Designing a nanobody against a Paenibacillaceae carbohydrate-binding protein

The target is a carbohydrate-binding domain-containing protein from Paenibacillaceae, or possibly one domain of it. The binder is a nanobody of 113 residues. Every structure and binding effect described here is computed rather than measured.

Target sequence: MSTLQEIGIYTCEYVNDAESAWQRIASADLVDVVTGDAVREETKVKACWDDRALYVRFECVDTYAITQFTNRKDPLWEQDVVEMFIDEEGDCKRYMELVVSPNVVLCDLMIDHQDDSNPLSFKTDKEWEVQGFEQTIETEGERRIYTFKIPFSNFAKAPEAGTEWRINFFRIDEEPDGTRHYQAWSPTGAVNYHIADRFGRLAFRKA

Starting nanobody: DVQLVESGGGLVQPGGSLRLSCAASESSDFVDYEAWYRQGPGEQRELVAVILYNGMIEYADSVKGRFTISRDNAKNMVYLLMSNLRPEDTAVYYCNRGYDTPWGQGTQVTVSS

Predicted starting complex, target first:
Amino acid sequence: MSTLQEIGIYTCEYVNDAESAWQRIASADLVDVVTGDAVREETKVKACWDDRALYVRFECVDTYAITQFTNRKDPLWEQDVVEMFIDEEGDCKRYMELVVSPNVVLCDLMIDHQDDSNPLSFKTDKEWEVQGFEQTIETEGERRIYTFKIPFSNFAKAPEAGTEWRINFFRIDEEPDGTRHYQAWSPTGAVNYHIADRFGRLAFRKA
Amino acid sequence: DVQLVESGGGLVQPGGSLRLSCAASESSDFVDYEAWYRQGPGEQRELVAVILYNGMIEYADSVKGRFTISRDNAKNMVYLLMSNLRPEDTAVYYCNRGYDTPWGQGTQVTVSS
Repeated sequence: MSTLQEIGIYTCEYVNDAESAWQRIASADLVDVVTGDAVREETKVKACWDDRALYVRFECVDTYAITQFTNRKDPLWEQDVVEMFIDEEGDCKRYMELVVSPNVVLCDLMIDHQDDSNPLSFKTDKEWEVQGFEQTIETEGERRIYTFKIPFSNFAKAPEAGTEWRINFFRIDEEPDGTRHYQAWSPTGAVNYHIADRFGRLAFRKA
Repeated sequence: DVQLVESGGGLVQPGGSLRLSCAASESSDFVDYEAWYRQGPGEQRELVAVILYNGMIEYADSVKGRFTISRDNAKNMVYLLMSNLRPEDTAVYYCNRGYDTPWGQGTQVTVSS
């Protein structure tokens, strides 16, 4: 295992209207999931919240994308995707996995670990579905912009100012020859997105 | 109830190669991961290699560069190609396809001169 930096914090600012706020919201970079090094196709992520939902935006440099899957729950990770892993309790045990392809297809899963000391103790609930999830994808030049709304009704409790969740943001970037690049906001040190104790901290703030 | 059957083990000299196979009694719509574990005499079972449902592959440090995990979904088979074998690789090897999947009998690999 390579030496990784300490877990980062993303300050998630309260907003009245996410669409008008995105330009002023601070971004975080995704990096190589194993090494933390800069990636070949840049990805920036932003997050903000209001009383109803968490809003997330991925801004991806994306000169090539394959979008062959069309059905919810399809194995989207076999091609280009962005992903969000959200652990409301911060316990490294139960978290949602939301995977979205460039053609706006969703694979939503709930993950449950059975043994905190074993990163392969997870079990996947394919029958769980996120409710009220909204997604839009826009193209601006060589950039693909994903914008998501994740209603708090999907969680045990809506956050308040000072609430902190554990979260990670991921991207799989595939080259035309099939070479795959794995990006993460908080690198896990291995090609494994399910190392939950490496998730970053999402701090809900309201000024 | 899916049964997993490991095969391909044997006696081999140091530096040799073996390919282990894992057959499932039934196909499954979805598995969380497919993995190889090994257990040496008096030791706990340890992870050797894994392919996650999303295609990500991870190896134990002790086998990186020498072992290769692969799968053939059409045949419902998982393989472990072991190269440059060492005496410390001697163990019973087991495959598994997700947490709480029952263990099979395993296949013995013995590396000795």

The site on the target includes W77, E97 and L109, a stretch from P119 to K126, and a loop from V191 to H194. At the start, the binder's CDR1 meets target W77 and the P119 to K126 stretch, CDR2 reaches from W77 to the H194 loop, and CDR3 lies beside target S121 and K123. Numbering is sequential along each chain and follows no antibody scheme. Each candidate changes the template, meaning the best binder so far, and is compared with it.

1. Weaker or stronger: the binder with G98D? Prediction: neither, so the template stays. This CDR3 position makes no steady contact with the target as glycine or as aspartate, and the added charge appears to have no partner in this design.

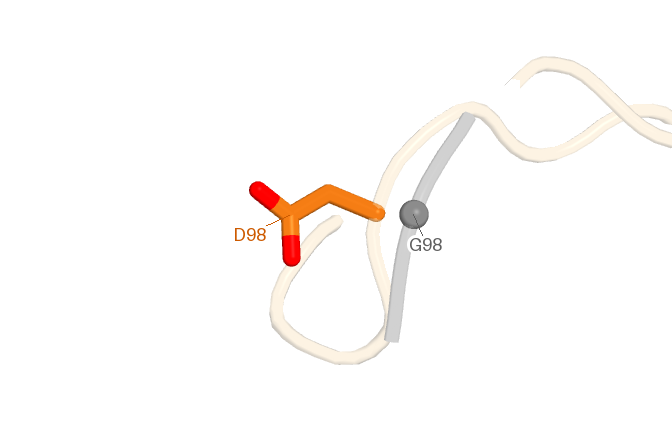
G98D, with no target residue near enough to draw; close-ups show the old side chain in gray, the new one in orange and target residues in blue. The close-ups each come from a single predicted structure, whose polar contacts are dashed; the text counts only contacts that most of the models share.

2. Does the Y53M candidate hold on to the target more tightly? Prediction: seemingly not; its grip loosens sharply. In CDR2, Y53 lies against target W77, L109, F122 and H194, and its hydrogen-bond partners include E97 and H194. With methionine, the binder cannot be placed reliably. The likely reason is that a flexible chain replaces neither the broad ring nor its hydroxyl.

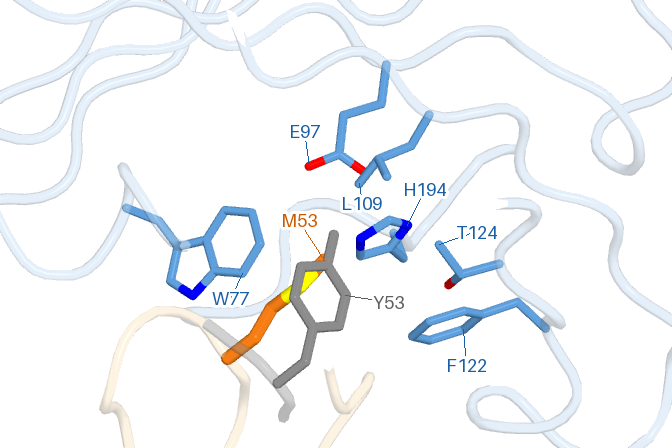
Y53M among target W77, E97, L109, F122, T124 and H194.

3. How would Y33L change the binder's engagement with the target? Prediction: it greatly strengthens engagement, and this candidate becomes the template. Leucine keeps this CDR1 position against target L120 and F122 but gives up a hydrogen bond to the L120 backbone. Binder Y37 replaces L47 and V50 against target L120, while binder D32 and L52 gain packing with target T124 and H194, respectively. Binder Y53 loses its backbone hydrogen bond to target W77. The smaller side chain may let the surfaces settle together better.

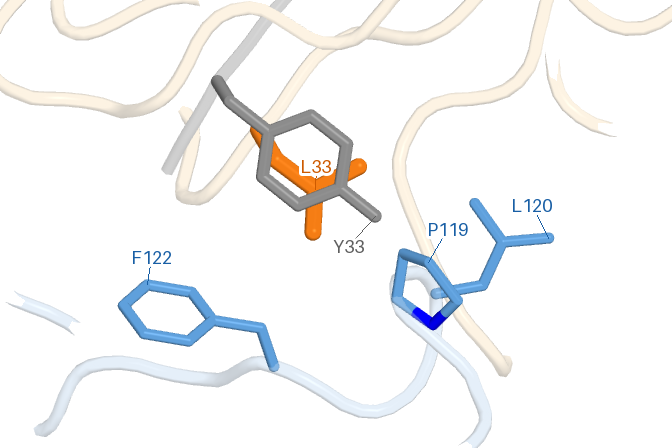
Y33L beside target P119, L120 and F122.

4. How does I57M compare with the template? Prediction: it probably matches it, and I57 stays. This CDR2 residue only grazes target V191, and methionine merely brushes V191 and N192, so the exchange seems to have little to act on.

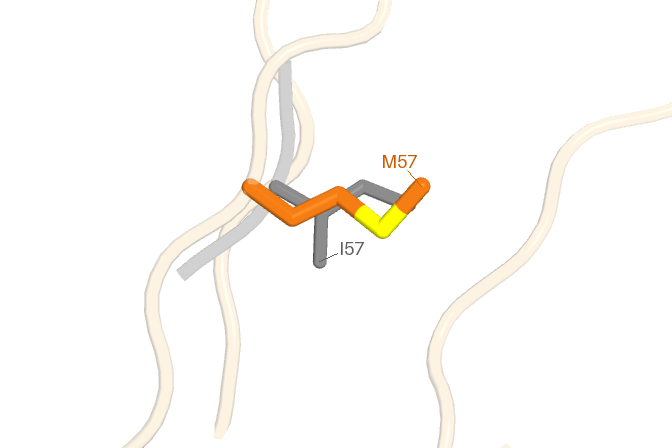
I57M, with no target residue close enough to show.

5. Is L33Y+L52E favourable or unfavourable for binding? Prediction: strongly unfavourable. The two leucines together cover target L120, F122 and H194, and without them no dependable binding arrangement emerges. Tyrosine undoes the earlier gain, and glutamate puts a charge where CDR2 meets the nonpolar target F122. Either could contribute.

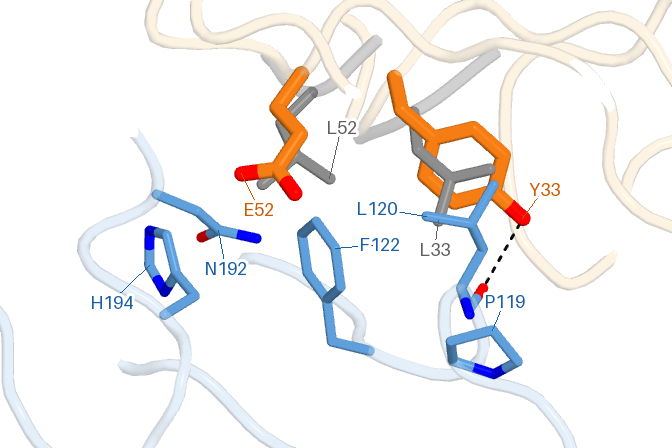
L33Y+L52E with target P119, L120, F122, N192 and H194.

6. True or false: N54D would outperform the template in binding? Prediction: true, and the change is carried forward. Aspartate keeps this CDR2 position against target W77 and adds a hydrogen bond to H194. That bond plausibly outweighs the cost of sitting near target E97, which is also negative. Elsewhere, binder L47 gains contact with target P119, and binder Y53 with target I111.

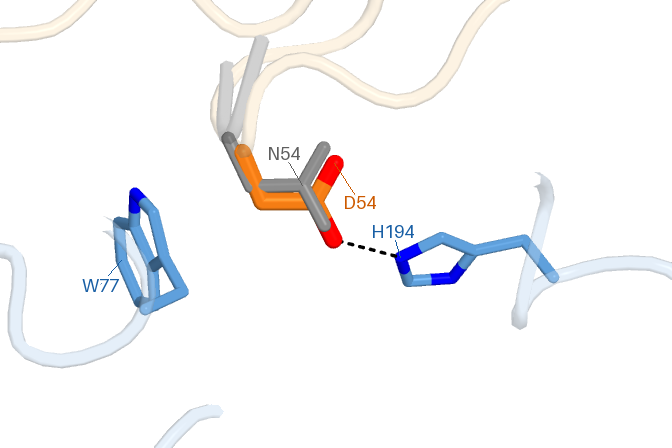
N54D beside target W77 and H194.

7. Weaker or stronger: the binder with F30L+L33F+I57V? Prediction: weaker. In CDR1, F30 touches target W77, T124 and K126, whereas leucine reaches only K126. Binder position 33 trades target F122 for P119, and binder N96 and W103 lose target L120. A new backbone hydrogen bond from V57 to target V191 does not make up the difference, and the blame cannot be assigned to one change.

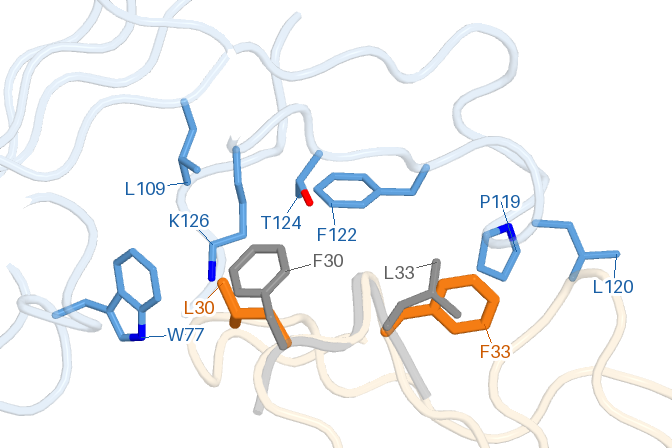
F30L+L33F with target W77, P119, L120, F122, T124 and K126.

8. Does the F30Y candidate hold on more tightly? Prediction: seemingly not; its grip stays similar, and F30 remains. Tyrosine keeps target K126 but loses W77 and T124. The contacts do not explain the tie, which cautions against blaming those same losses for the previous result.

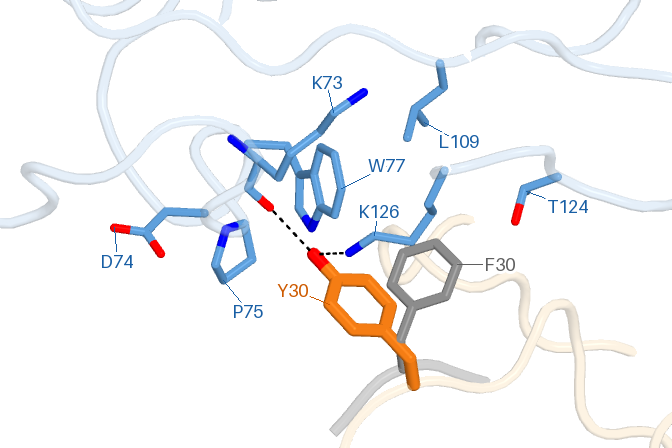
F30Y amid target residues including K73, W77, L109, T124 and K126.

9. How would F30M+L52I change engagement with the target? Prediction: it weakens engagement. Methionine retains only target K126, while isoleucine preserves leucine's contacts with target F122 and H194. Binder L33 also slips off target L120. Losing the ring at 30 or moving the branch at 52 could spoil the fit, but neither is tested alone.

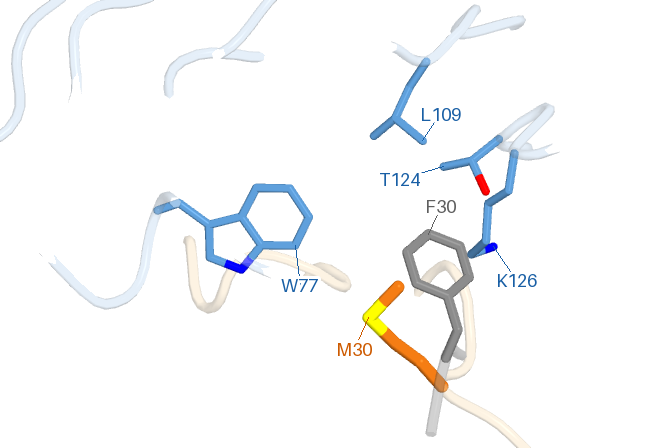
F30M with target W77, L109, T124 and K126.

10. How does D54S measure up to the template? Prediction: it probably underperforms. Serine still touches target W77 but makes no hydrogen bond to H194. Removing the like charge near target E97 brings no net benefit, which supports the idea that the bond is worth more than the repulsion costs.

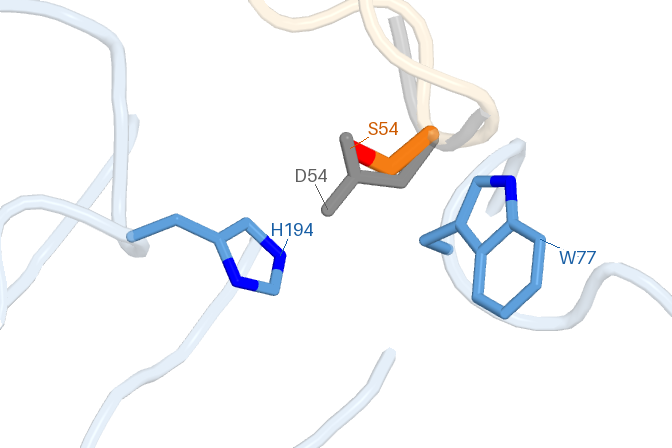
D54S beside target W77 and H194.

11. Is D54W favourable or unfavourable for binding? Prediction: highly unfavourable. Tryptophan rests against target F122, N192 and H194, giving up both the W77 contact and the hydrogen bond to H194. Binder L33 and L52 both lose target F122, suggesting that the bulky ring displaces useful packing. A new salt bridge from binder D32 to target K126 does not rescue it.

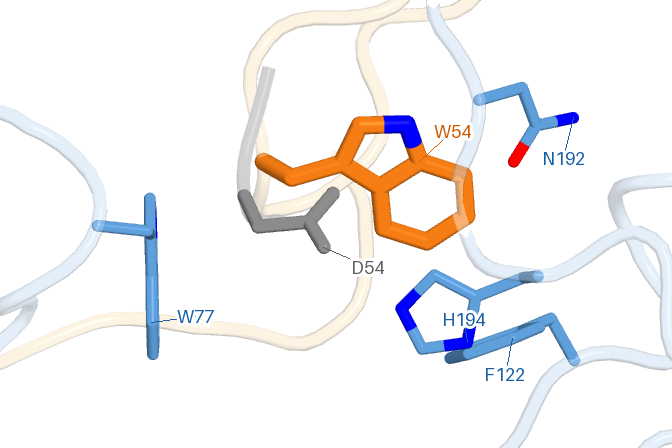
D54W with target W77, F122, N192 and H194.

12. True or false: F30W+L52Y would bind better than the template? Prediction: true, and the pair enters the template. W30 keeps target W77, T124 and K126, extends to L109 and forms a hydrogen bond with T124. Y52 keeps target F122 but loses H194, and binder L33 loses target L120. Tryptophan's larger ring and NH donor offer an attractive explanation, although the gain belongs to the pair.

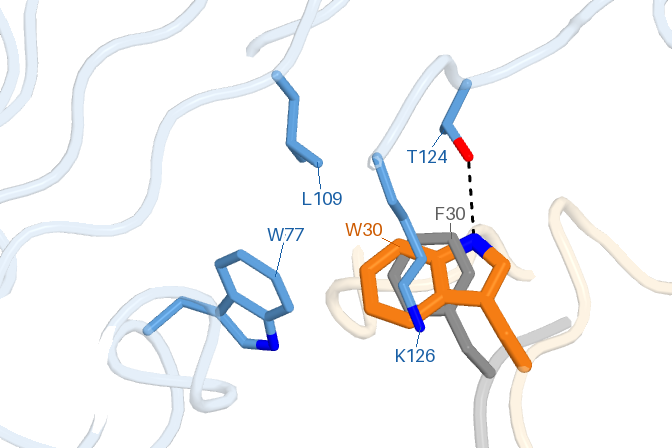
F30W with target W77, L109, T124 and K126.

13. Weaker or stronger: the binder with W30H+D32R+D54T? Prediction: much weaker. No trustworthy placement on the target emerges. In the template, W30 and its CDR1 neighbour D32 both hydrogen-bond to target T124, and D54 to target H194, so several attachments are altered at once. Arginine also brings positive charge toward target K123 and K126, which may repel it.

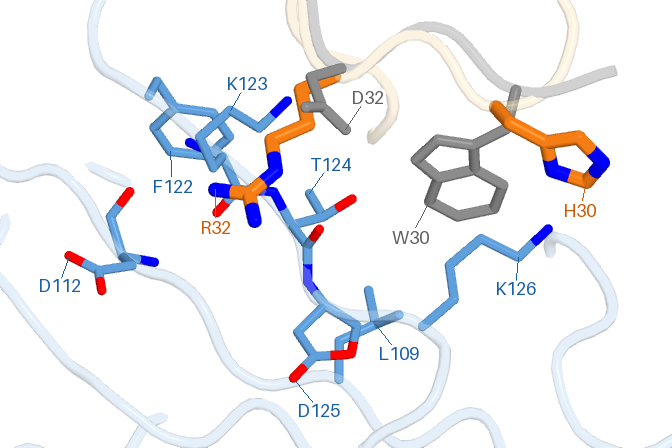
W30H+D32R laid onto the template's pose, with target residues including L109, F122, K123, T124 and K126.

14. Does Y53D+Y99F give a tighter hold on the target? Prediction: seemingly not; the hold loosens greatly. D53 makes only a hydrogen bond to target T124, forfeiting tyrosine's broad packing and its bonds to target E97 and H194. In CDR3, position 99 exchanges contact with target S121 for a backbone hydrogen bond with L120. Given Y53M, losing Y53 is the likelier cause, though this pair does not isolate it.

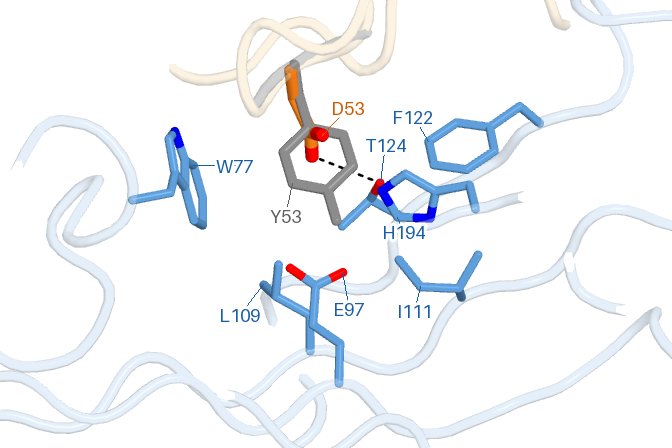
Y53D among target W77, E97, L109, I111, F122, T124 and H194.

15. What would D32T+L33H do to engagement? Prediction: it weakens engagement severely. Threonine touches target F122 and T124 but lacks aspartate's hydrogen bonds to T124 and its contact with K123. Histidine leaves target F122 for P119, bonding to its backbone. The pair seems to sacrifice both a polar anchor and a nonpolar fit, in unknown proportions.

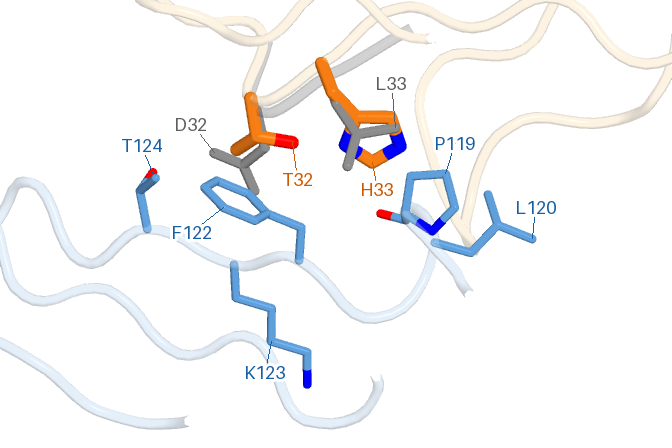
D32T+L33H with target P119, L120, F122, K123 and T124.

16. How does N96Y fare against the template? Prediction: it probably underperforms. Either side chain at this CDR3 position touches target L120, but with tyrosine, binder W103 loses that same residue and binder Y99 loses target S121. The larger ring may crowd its neighbours.

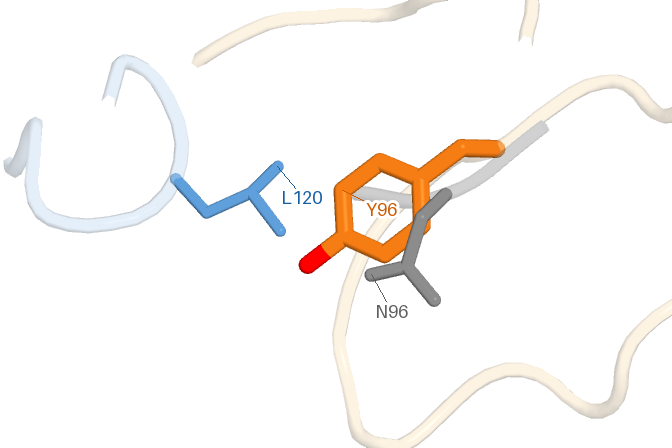
N96Y beside target L120.

17. Is Y52L+G98D+Y99V favourable or unfavourable for binding? Prediction: favourable, and all three changes are carried forward. L52 regains target H194 while keeping F122. D98 forms a salt bridge with target K123, where glycine only skims L120. V99 keeps target S121 and adds both packing and a backbone hydrogen bond with L120. No single change can take the credit. Still, G98D finds no partner in the starting design, so its salt bridge appears to depend on the surrounding residues.

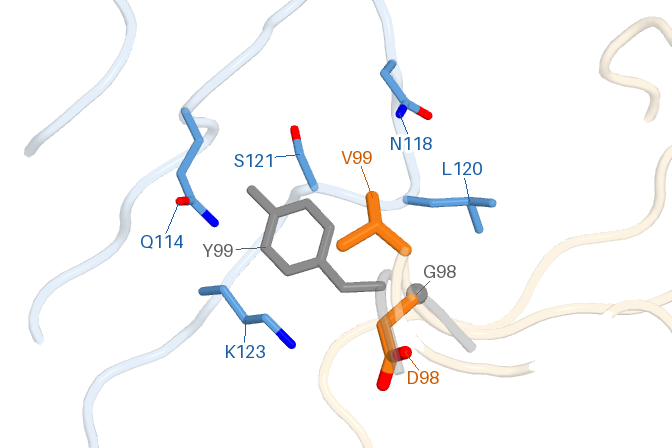
G98D+Y99V with target Q114, N118, L120, S121 and K123.

18. True or false: L33V+N96Y+D98H would outperform the template? Prediction: false; it would fall far short. Valine keeps target F122 but loses P119, and histidine gives up the salt bridge to target K123. Y96 still touches target L120, yet binder V99 loses its hold on both L120 and S121. This resembles the disruption seen with N96Y alone, perhaps compounded by the other changes.

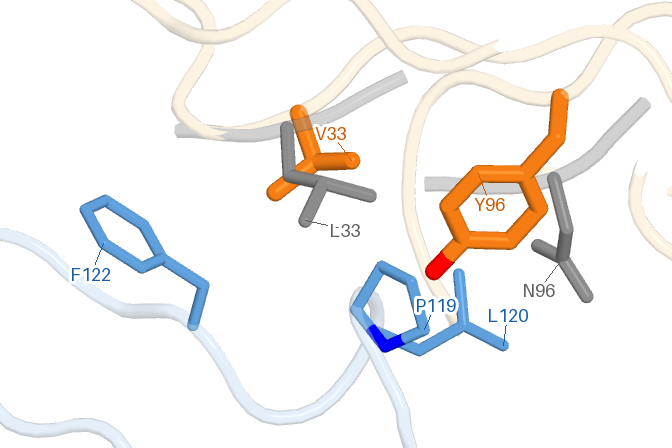
L33V+N96Y with target P119, L120 and F122.

The best design is candidate 17, which is predicted to bind far better than the starting nanobody and has a confidently modelled interface. It carries F30W+Y33L+N54D+G98D+Y99V, with position 52 back at its original leucine.

Final nanobody: DVQLVESGGGLVQPGGSLRLSCAASESSDWVDLEAWYRQGPGEQRELVAVILYDGMIEYADSVKGRFTISRDNAKNMVYLLMSNLRPEDTAVYYCNRDVDTPWGQGTQVTVSS

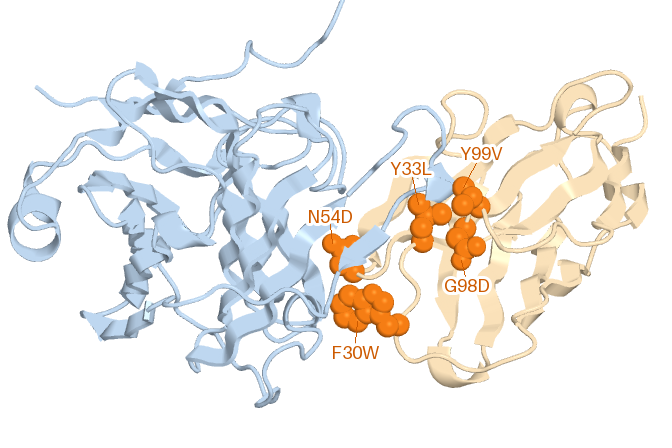
The final complex, with the target in pale blue, the binder in pale orange and the side chains that differ from the start as orange spheres.

What, then, does this target want from a binder? In CDR2, the predictions favour tyrosine at 53, with its ring among target W77, L109, I111 and F122 and hydrogen bonds to E97 and H194. They favour aspartate at 54, bonding to target H194, over asparagine, serine or tryptophan. Leucine or tyrosine at 52 can cover target F122. Binder M56 and E58 meet the loop around target N192, though no alternatives are tested there.

In CDR1, the predictions favour a large aromatic residue at 30, aspartate at 32 to bond with target T124, and leucine at 33 against target P119 and F122. In CDR3, they favour N96 and V99 around target L120, with D98 facing target K123; the support for D98 and V99, like that for W30, comes from combined changes. They argue against replacing binder Y53, adding bulk at 54 or 96, or restoring tyrosine at 33, and more generally against gaining a new contact at the expense of the packing around target L120 and F122.